Student: The target is a YdhG-like domain-containing protein from Actinomycetota.

Target sequence: MPRTVIDDYLDTVAPVPRATLEKLRQDLHSLLPGVEECISYGLPAFRHDGVVLAAFAAGKQFCSYYPMSGSVLSRIPEAERFEQTKGSLHFDHDRPLPKALVKKMVNERRRIELEKRAKRVKK

Starting minibinder: NILVFLRKEFSKLKKFVEKELVESRQSKNSDEYITTFLISPINILEEIIDKLQDLIDEEEASQ

Predicted starting complex, target first:
Amino acid sequence: MPRTVIDDYLDTVAPVPRATLEKLRQDLHSLLPGVEECISYGLPAFRHDGVVLAAFAAGKQFCSYYPMSGSVLSRIPEAERFEQTKGSLHFDHDRPLPKALVKKMVNERRRIELEKRAKRVKK
Amino acid sequence: NILVFLRKEFSKLKKFVEKELVESRQSKNSDEYITTFLISPINILEEIIDKLQDLIDEEEASQ
């Protein structure tokens, strides 16, 4: 089984946030069969159908989920209880994101991408 | 066309911020606050560029 760039990243992360991000990693694979692990903007990231749909990182103070669009978090009421910026959602090192929330964030990002593609399909 | 000009200028700015984020992530000085600080404007610029592209497309369709 080949190692990925995300394994390299997670090896640098302290055990508690590592476990939290590993759960998120597994949820993303469950939600996006065939997703590719990559580096985007220097962040461990997840590419599906040619588009980076999610990224994450462990910081010293908190973990972050990056929906890779400024329009995702504002459309998800369940995200409101988390500290966030327009492009990032923050969660505690020991508190994995609920899979249902990850699903909503991923699905909204995919919807945005599919809408964009429908508008830009031209010859 | 002013819309095409603005889209190009915002695209240049987005590329600049993207380069700064990548370089920051390669540096030993990287942290979660600087990543958050840089990724948010990238996402905002992307939305601006997409909206400008929508307006350009609408203008062309009305020709």

Tutor: Every structure and binding outcome here is a computed prediction, with no measurement behind it.

Student: What does E47T/D54E do? Binder Glu47 hydrogen-bonds to target Gly70 and Ser71 and pairs with Lys86, while Asp54 forms salt bridges with target Lys119 and Arg120.

Tutor: It underperforms badly in silico, with no reliable binding pose. Threonine lacks glutamate's reach and charge, a plausible cause, though either mutation could be responsible.

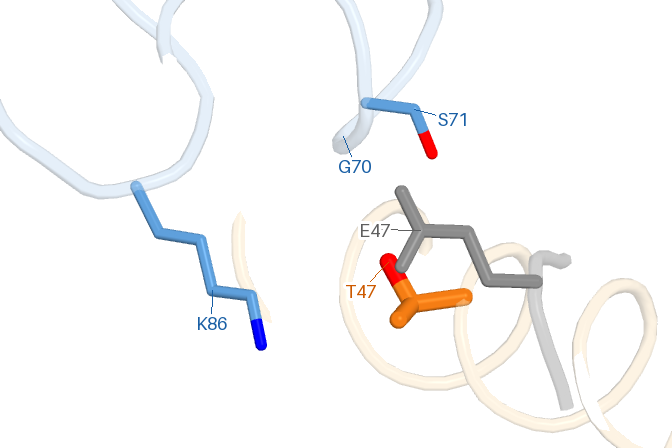
E47T beside target Gly70, Ser71 and Lys86, with the old side chain gray, the new one orange and target residues blue. In every panel, a dashed line is a polar contact in that particular model; only those that persist from model to model count as bonds in the text.

Student: And S40Y/D54V? Binder Ser40 hydrogen-bonds to target Thr85, and Asp54 has those salt bridges.

Tutor: This comes out far behind in the prediction and finds no convincing placement. Tyrosine may crowd the target loop, and valine cannot pair with positive charges.

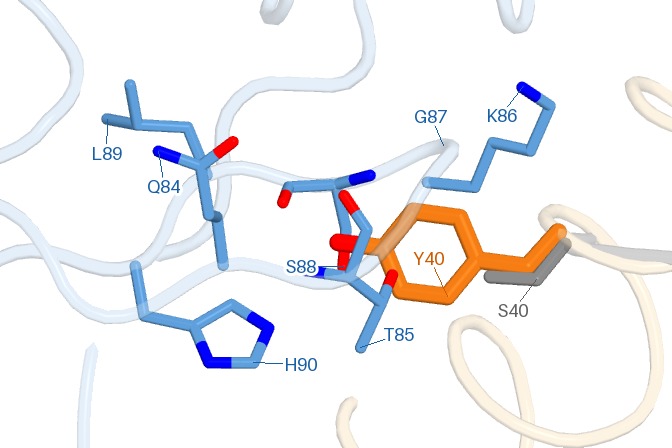
S40Y overlaid on the earlier pose, near target Thr85, Lys86 and Gly87.

Student: What about E18D/D57G? Binder Glu18 hydrogen-bonds to and rests against target Tyr41; Asp57 only grazes target Arg120.

Tutor: The variant underperforms heavily in silico, and its pose is uncertain. Aspartate shortens the reach and glycine can loosen a helix, but their effects aren't separable.

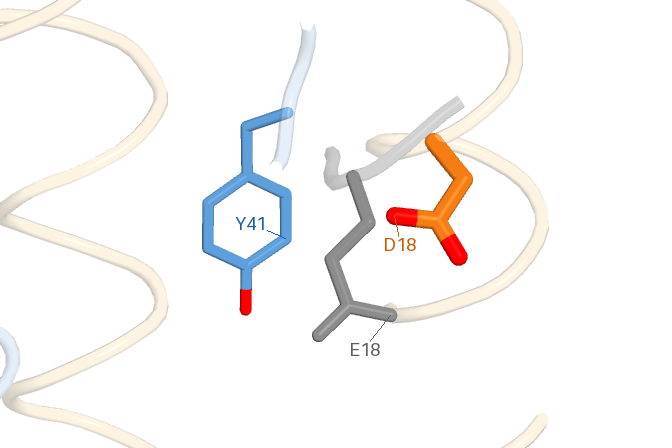
E18D overlaid on the earlier pose, beside target Tyr41.

Student: In I42A/E46D, binder Ile42 starts against target Tyr41, and Glu46 pairs with target Lys116. What happens?

Tutor: It falls far behind in the prediction, without a dependable pose. Both side chains shrink, perhaps weakening the ring contact and stretching the salt bridge.

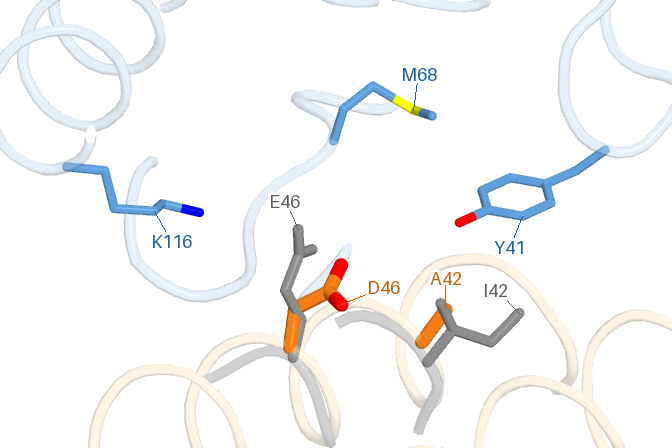
I42A/E46D overlaid on the earlier pose, with target Tyr41, Met68 and Lys116.

Student: How does E32R fare? Binder Glu32 lies against target Gly59 and Phe62.

Tutor: It underperforms by a wide margin in silico, and no clear pose emerges. A positive charge probably sits poorly near target Lys60. The starting sequence remains the working design.

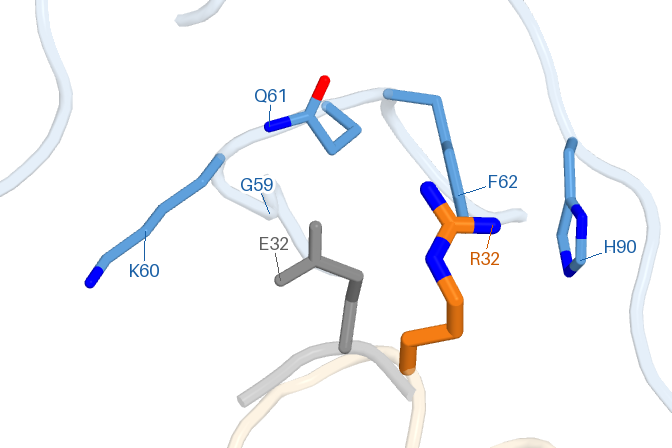
E32R overlaid on the earlier pose, near target Gly59, Lys60 and Phe62.

Student: What of T36N/N43M, in the second helix? Binder Thr36 touches target Thr85, and Asn43 touches target Ser69 and Gly70.

Tutor: The pair comes out ahead in the prediction and becomes the working design. Asn36 hydrogen-bonds to Ser64, Tyr66 and His90 on the target's strands, while Met43 lies against target Met68 and Ser69. An amide can both donate and accept hydrogen bonds, and methionine adds nonpolar contact, so either could help.

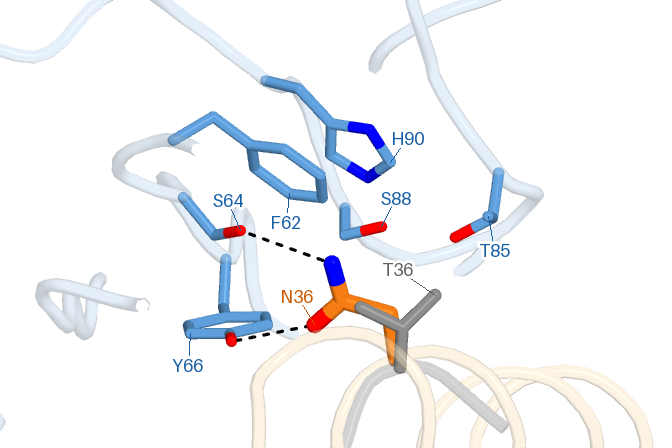
T36N among target Ser64, Tyr66, Thr85 and His90.

Student: And Y33L? Binder Tyr33 rests on target Gln61 and Phe62.

Tutor: It outperforms the working design in silico and is carried forward. Leu33 touches only Phe62, while binder Ile39 gains contact with target Gly87, and Met43 with target Gly70. The helix may settle slightly differently, though the contacts offer no firm explanation.

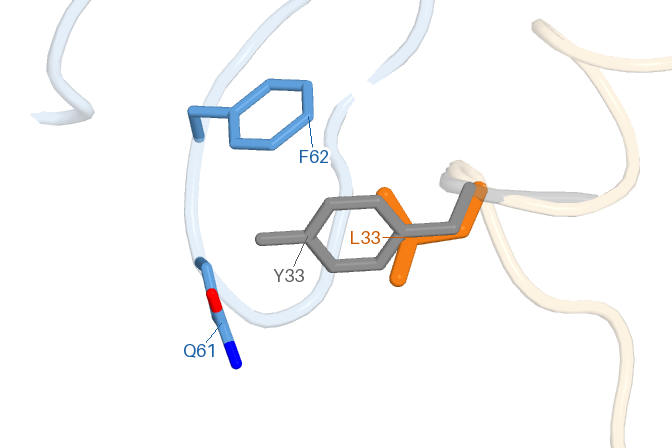
Y33L beside target Gln61 and Phe62.

Student: What does I39L/M43S do? Binder Ile39 contacts target Tyr66 and Gly87; Met43 covers target Met68, Ser69 and Gly70.

Tutor: The prediction puts it far behind. Leu39 touches target Tyr41 and Tyr66, Ser43 reaches only target Lys86, and binder Ser40 loses its hydrogen bond to Thr85. Uncovering the Met68 loop may be costly, although leucine's different shape could also matter.

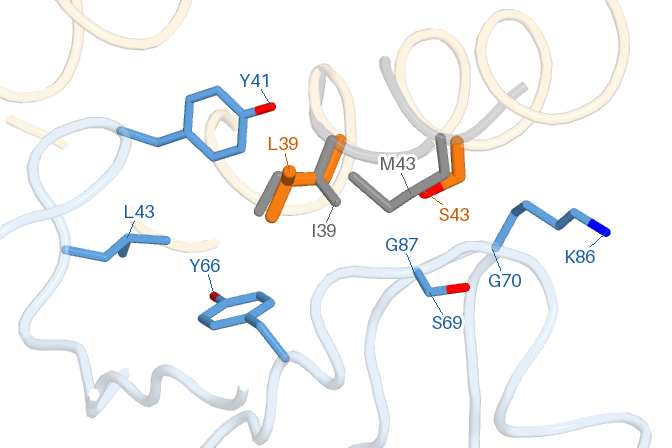
I39L/M43S with target Tyr41, Tyr66, Ser69, Gly70 and Lys86.

Student: How about L21F/E47A? Binder Leu21 leans on target Tyr41, and Glu47 engages target Gly70, Ser71 and Lys86.

Tutor: In silico, it underperforms severely. Phe21 touches target Tyr41 and Leu43, but Ala47 holds no lasting contact, and binder Thr35 leaves target Leu43 and Tyr66. Losing glutamate's polar bonds would also fit E47T, though neither variant isolates that position.

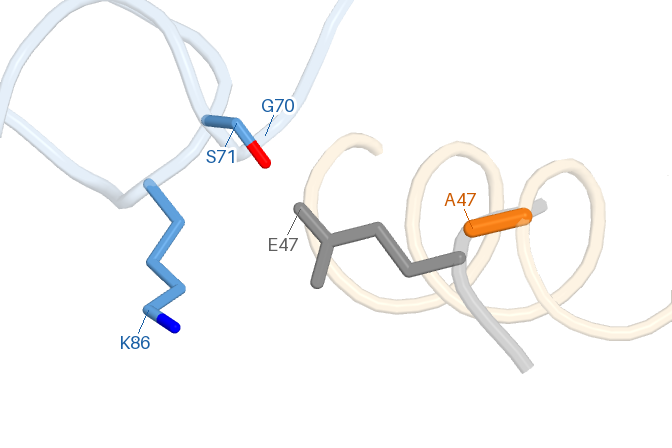
E47A near target Gly70, Ser71 and Lys86.

Student: And E18D/I42V? Binder Glu18 hydrogen-bonds to target Tyr41, which Ile42 now only brushes.

Tutor: It comes out level in the prediction and isn't kept. Both new residues touch Tyr41, and binder Lys14 supplies a hydrogen bond to it, perhaps replacing the one Asp18 lacks. So aspartate is tolerable here, and the earlier E18D/D57G result may reflect the glycine or the different background.

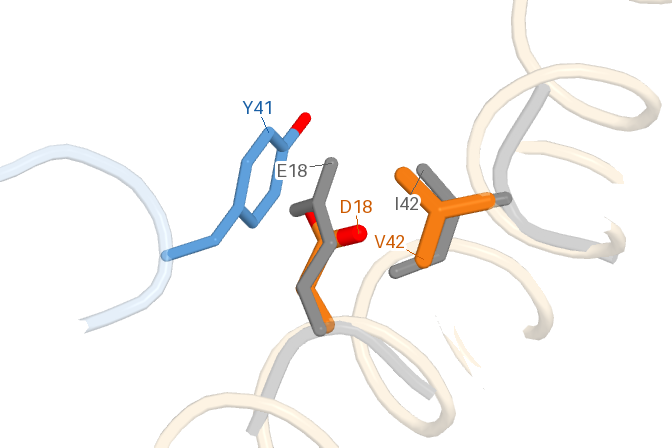
E18D/I42V around target Tyr41.

Student: What about N29D? Binder Asn29 sits in the loop between the helices, with no persistent target contact.

Tutor: The variant ties in silico, so the working design stands. Asp29 also stays clear of the target, which probably explains why the charge matters little.

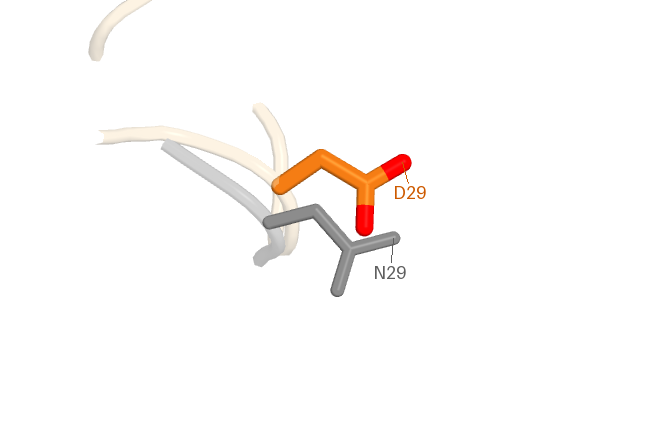
N29D, with no target residue near enough to draw.

Student: And R25M? Binder Arg25 lies against target Gly42 and Leu43 and hydrogen-bonds to the Gly42 backbone.

Tutor: It comes out behind in the prediction. Met25 touches both residues but cannot donate that hydrogen bond, and binder Thr35 loses its contacts. Gains elsewhere apparently don't compensate, suggesting that arginine's polar tip matters.

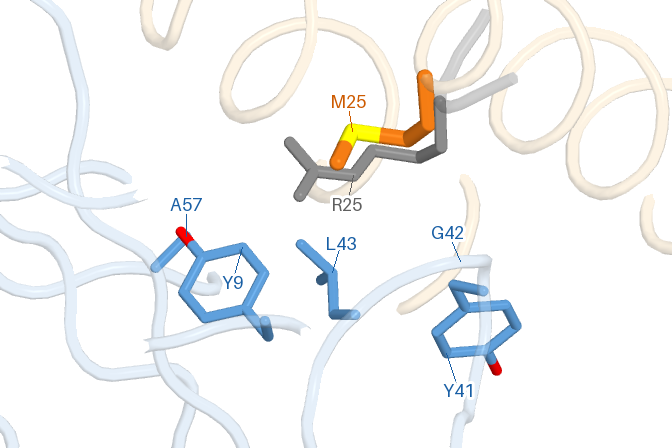
R25M near target Tyr41, Gly42 and Leu43.

Student: What does T35Q/E60Y do? Binder Thr35 sits against target Leu43 and Tyr66, and Glu60 pairs with target Lys123.

Tutor: It greatly underperforms the working design in silico. Neither new residue maintains contact with the target. Glutamine may be too long for threonine's niche, and tyrosine gives up the salt bridge.

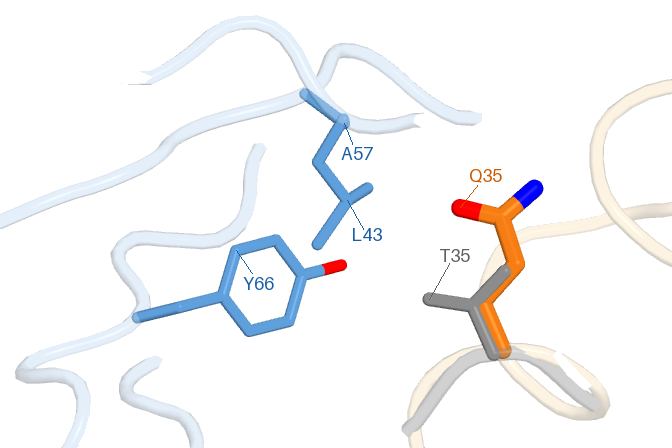
T35Q near target Leu43, Ala57 and Tyr66.

Student: How does S30P/S40D fare? Binder Ser30, in the loop, has no stable target contact; Ser40 hydrogen-bonds to target Thr85.

Tutor: This comes out ahead in the prediction, and both mutations join the working design. Asp40 retains the Thr85 bond, adds one to the target's Gly87 backbone and touches Lys86. A compact, negative acceptor seems suited to that loop. Pro30 stays off the target but might stiffen the binder, so the credit remains undivided.

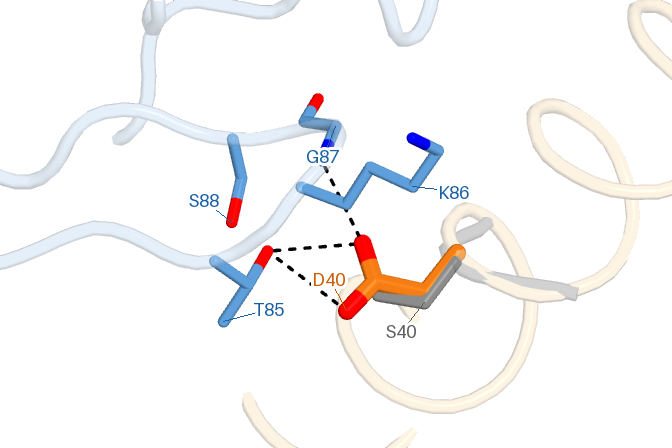
S40D beside target Thr85, Lys86, Gly87 and Ser88.

Student: And L33F? Binder Leu33 contacts target Phe62.

Tutor: The two are about even in silico, and leucine stays. Phe33 touches target Gln61 as well as Phe62. Binder Glu32 gains a hydrogen bond to the Phe62 backbone, while Thr35 loses target Leu43, changes that may offset each other.

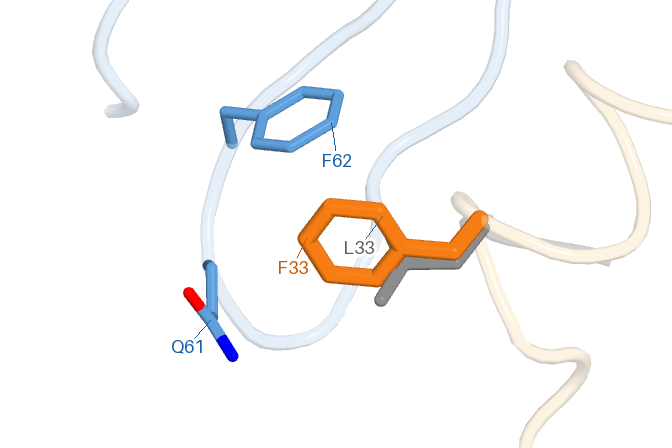
L33F beside target Gln61 and Phe62.

Student: What about L33Y, putting tyrosine back where binder Leu33 meets target Phe62?

Tutor: It finishes roughly level in the prediction and isn't adopted. Tyr33 touches Phe62, the same shifts occur at binder Glu32 and Thr35, and Glu46 loses its salt bridge to target Lys116. Leucine's earlier advantage therefore seems to depend on the surrounding sequence.

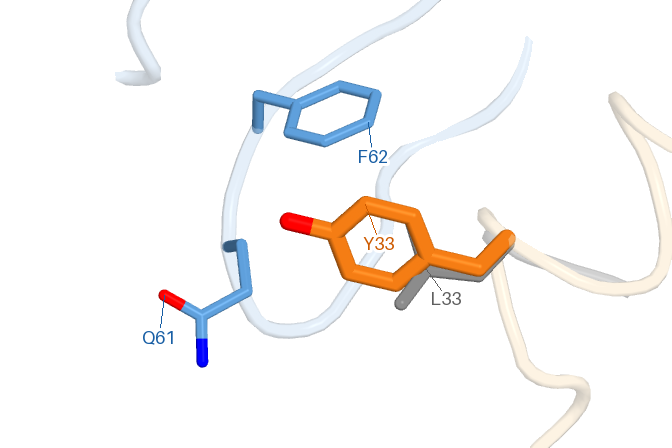
L33Y beside target Gln61 and Phe62.

Student: Which design is best overall?

Tutor: The one carrying S30P/Y33L/T36N/S40D/N43M. It far outperforms the start in silico, with a confidently predicted interface.

Final sequence: NILVFLRKEFSKLKKFVEKELVESRQSKNPDELITNFLIDPIMILEEIIDKLQDLIDEEEASQ

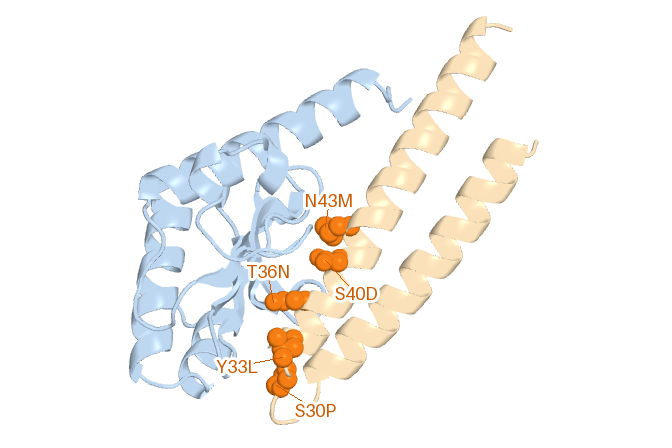
The whole final complex, with the target pale blue, the binder pale orange and side chains differing from the start as orange spheres.

Student: What does this target want from a binder?

Tutor: The predictions favor nonpolar contacts around target Tyr41, from binder Leu21, Val22, Ile39 and Ile42, with Arg25 bonding to the neighboring backbone. Along the second helix they favor compact Thr35, an amide at 36 for target Ser64, Tyr66 and His90, aspartate at 40 for the Thr85 loop, and methionine at 43 against target Met68. Leucine, phenylalanine or tyrosine can serve at 33.

Acidic binder residues meet the target's positive charges: Glu47 faces Lys86, Glu46 and Asp50 face Lys116, and Asp54 faces Lys119 and Arg120. The predictions argue most directly against arginine at 32 and methionine at 25. Less certainly, because those mutations come in pairs, they discourage bulk at 35 or 40, a small residue at 43, and removing the charge at 47.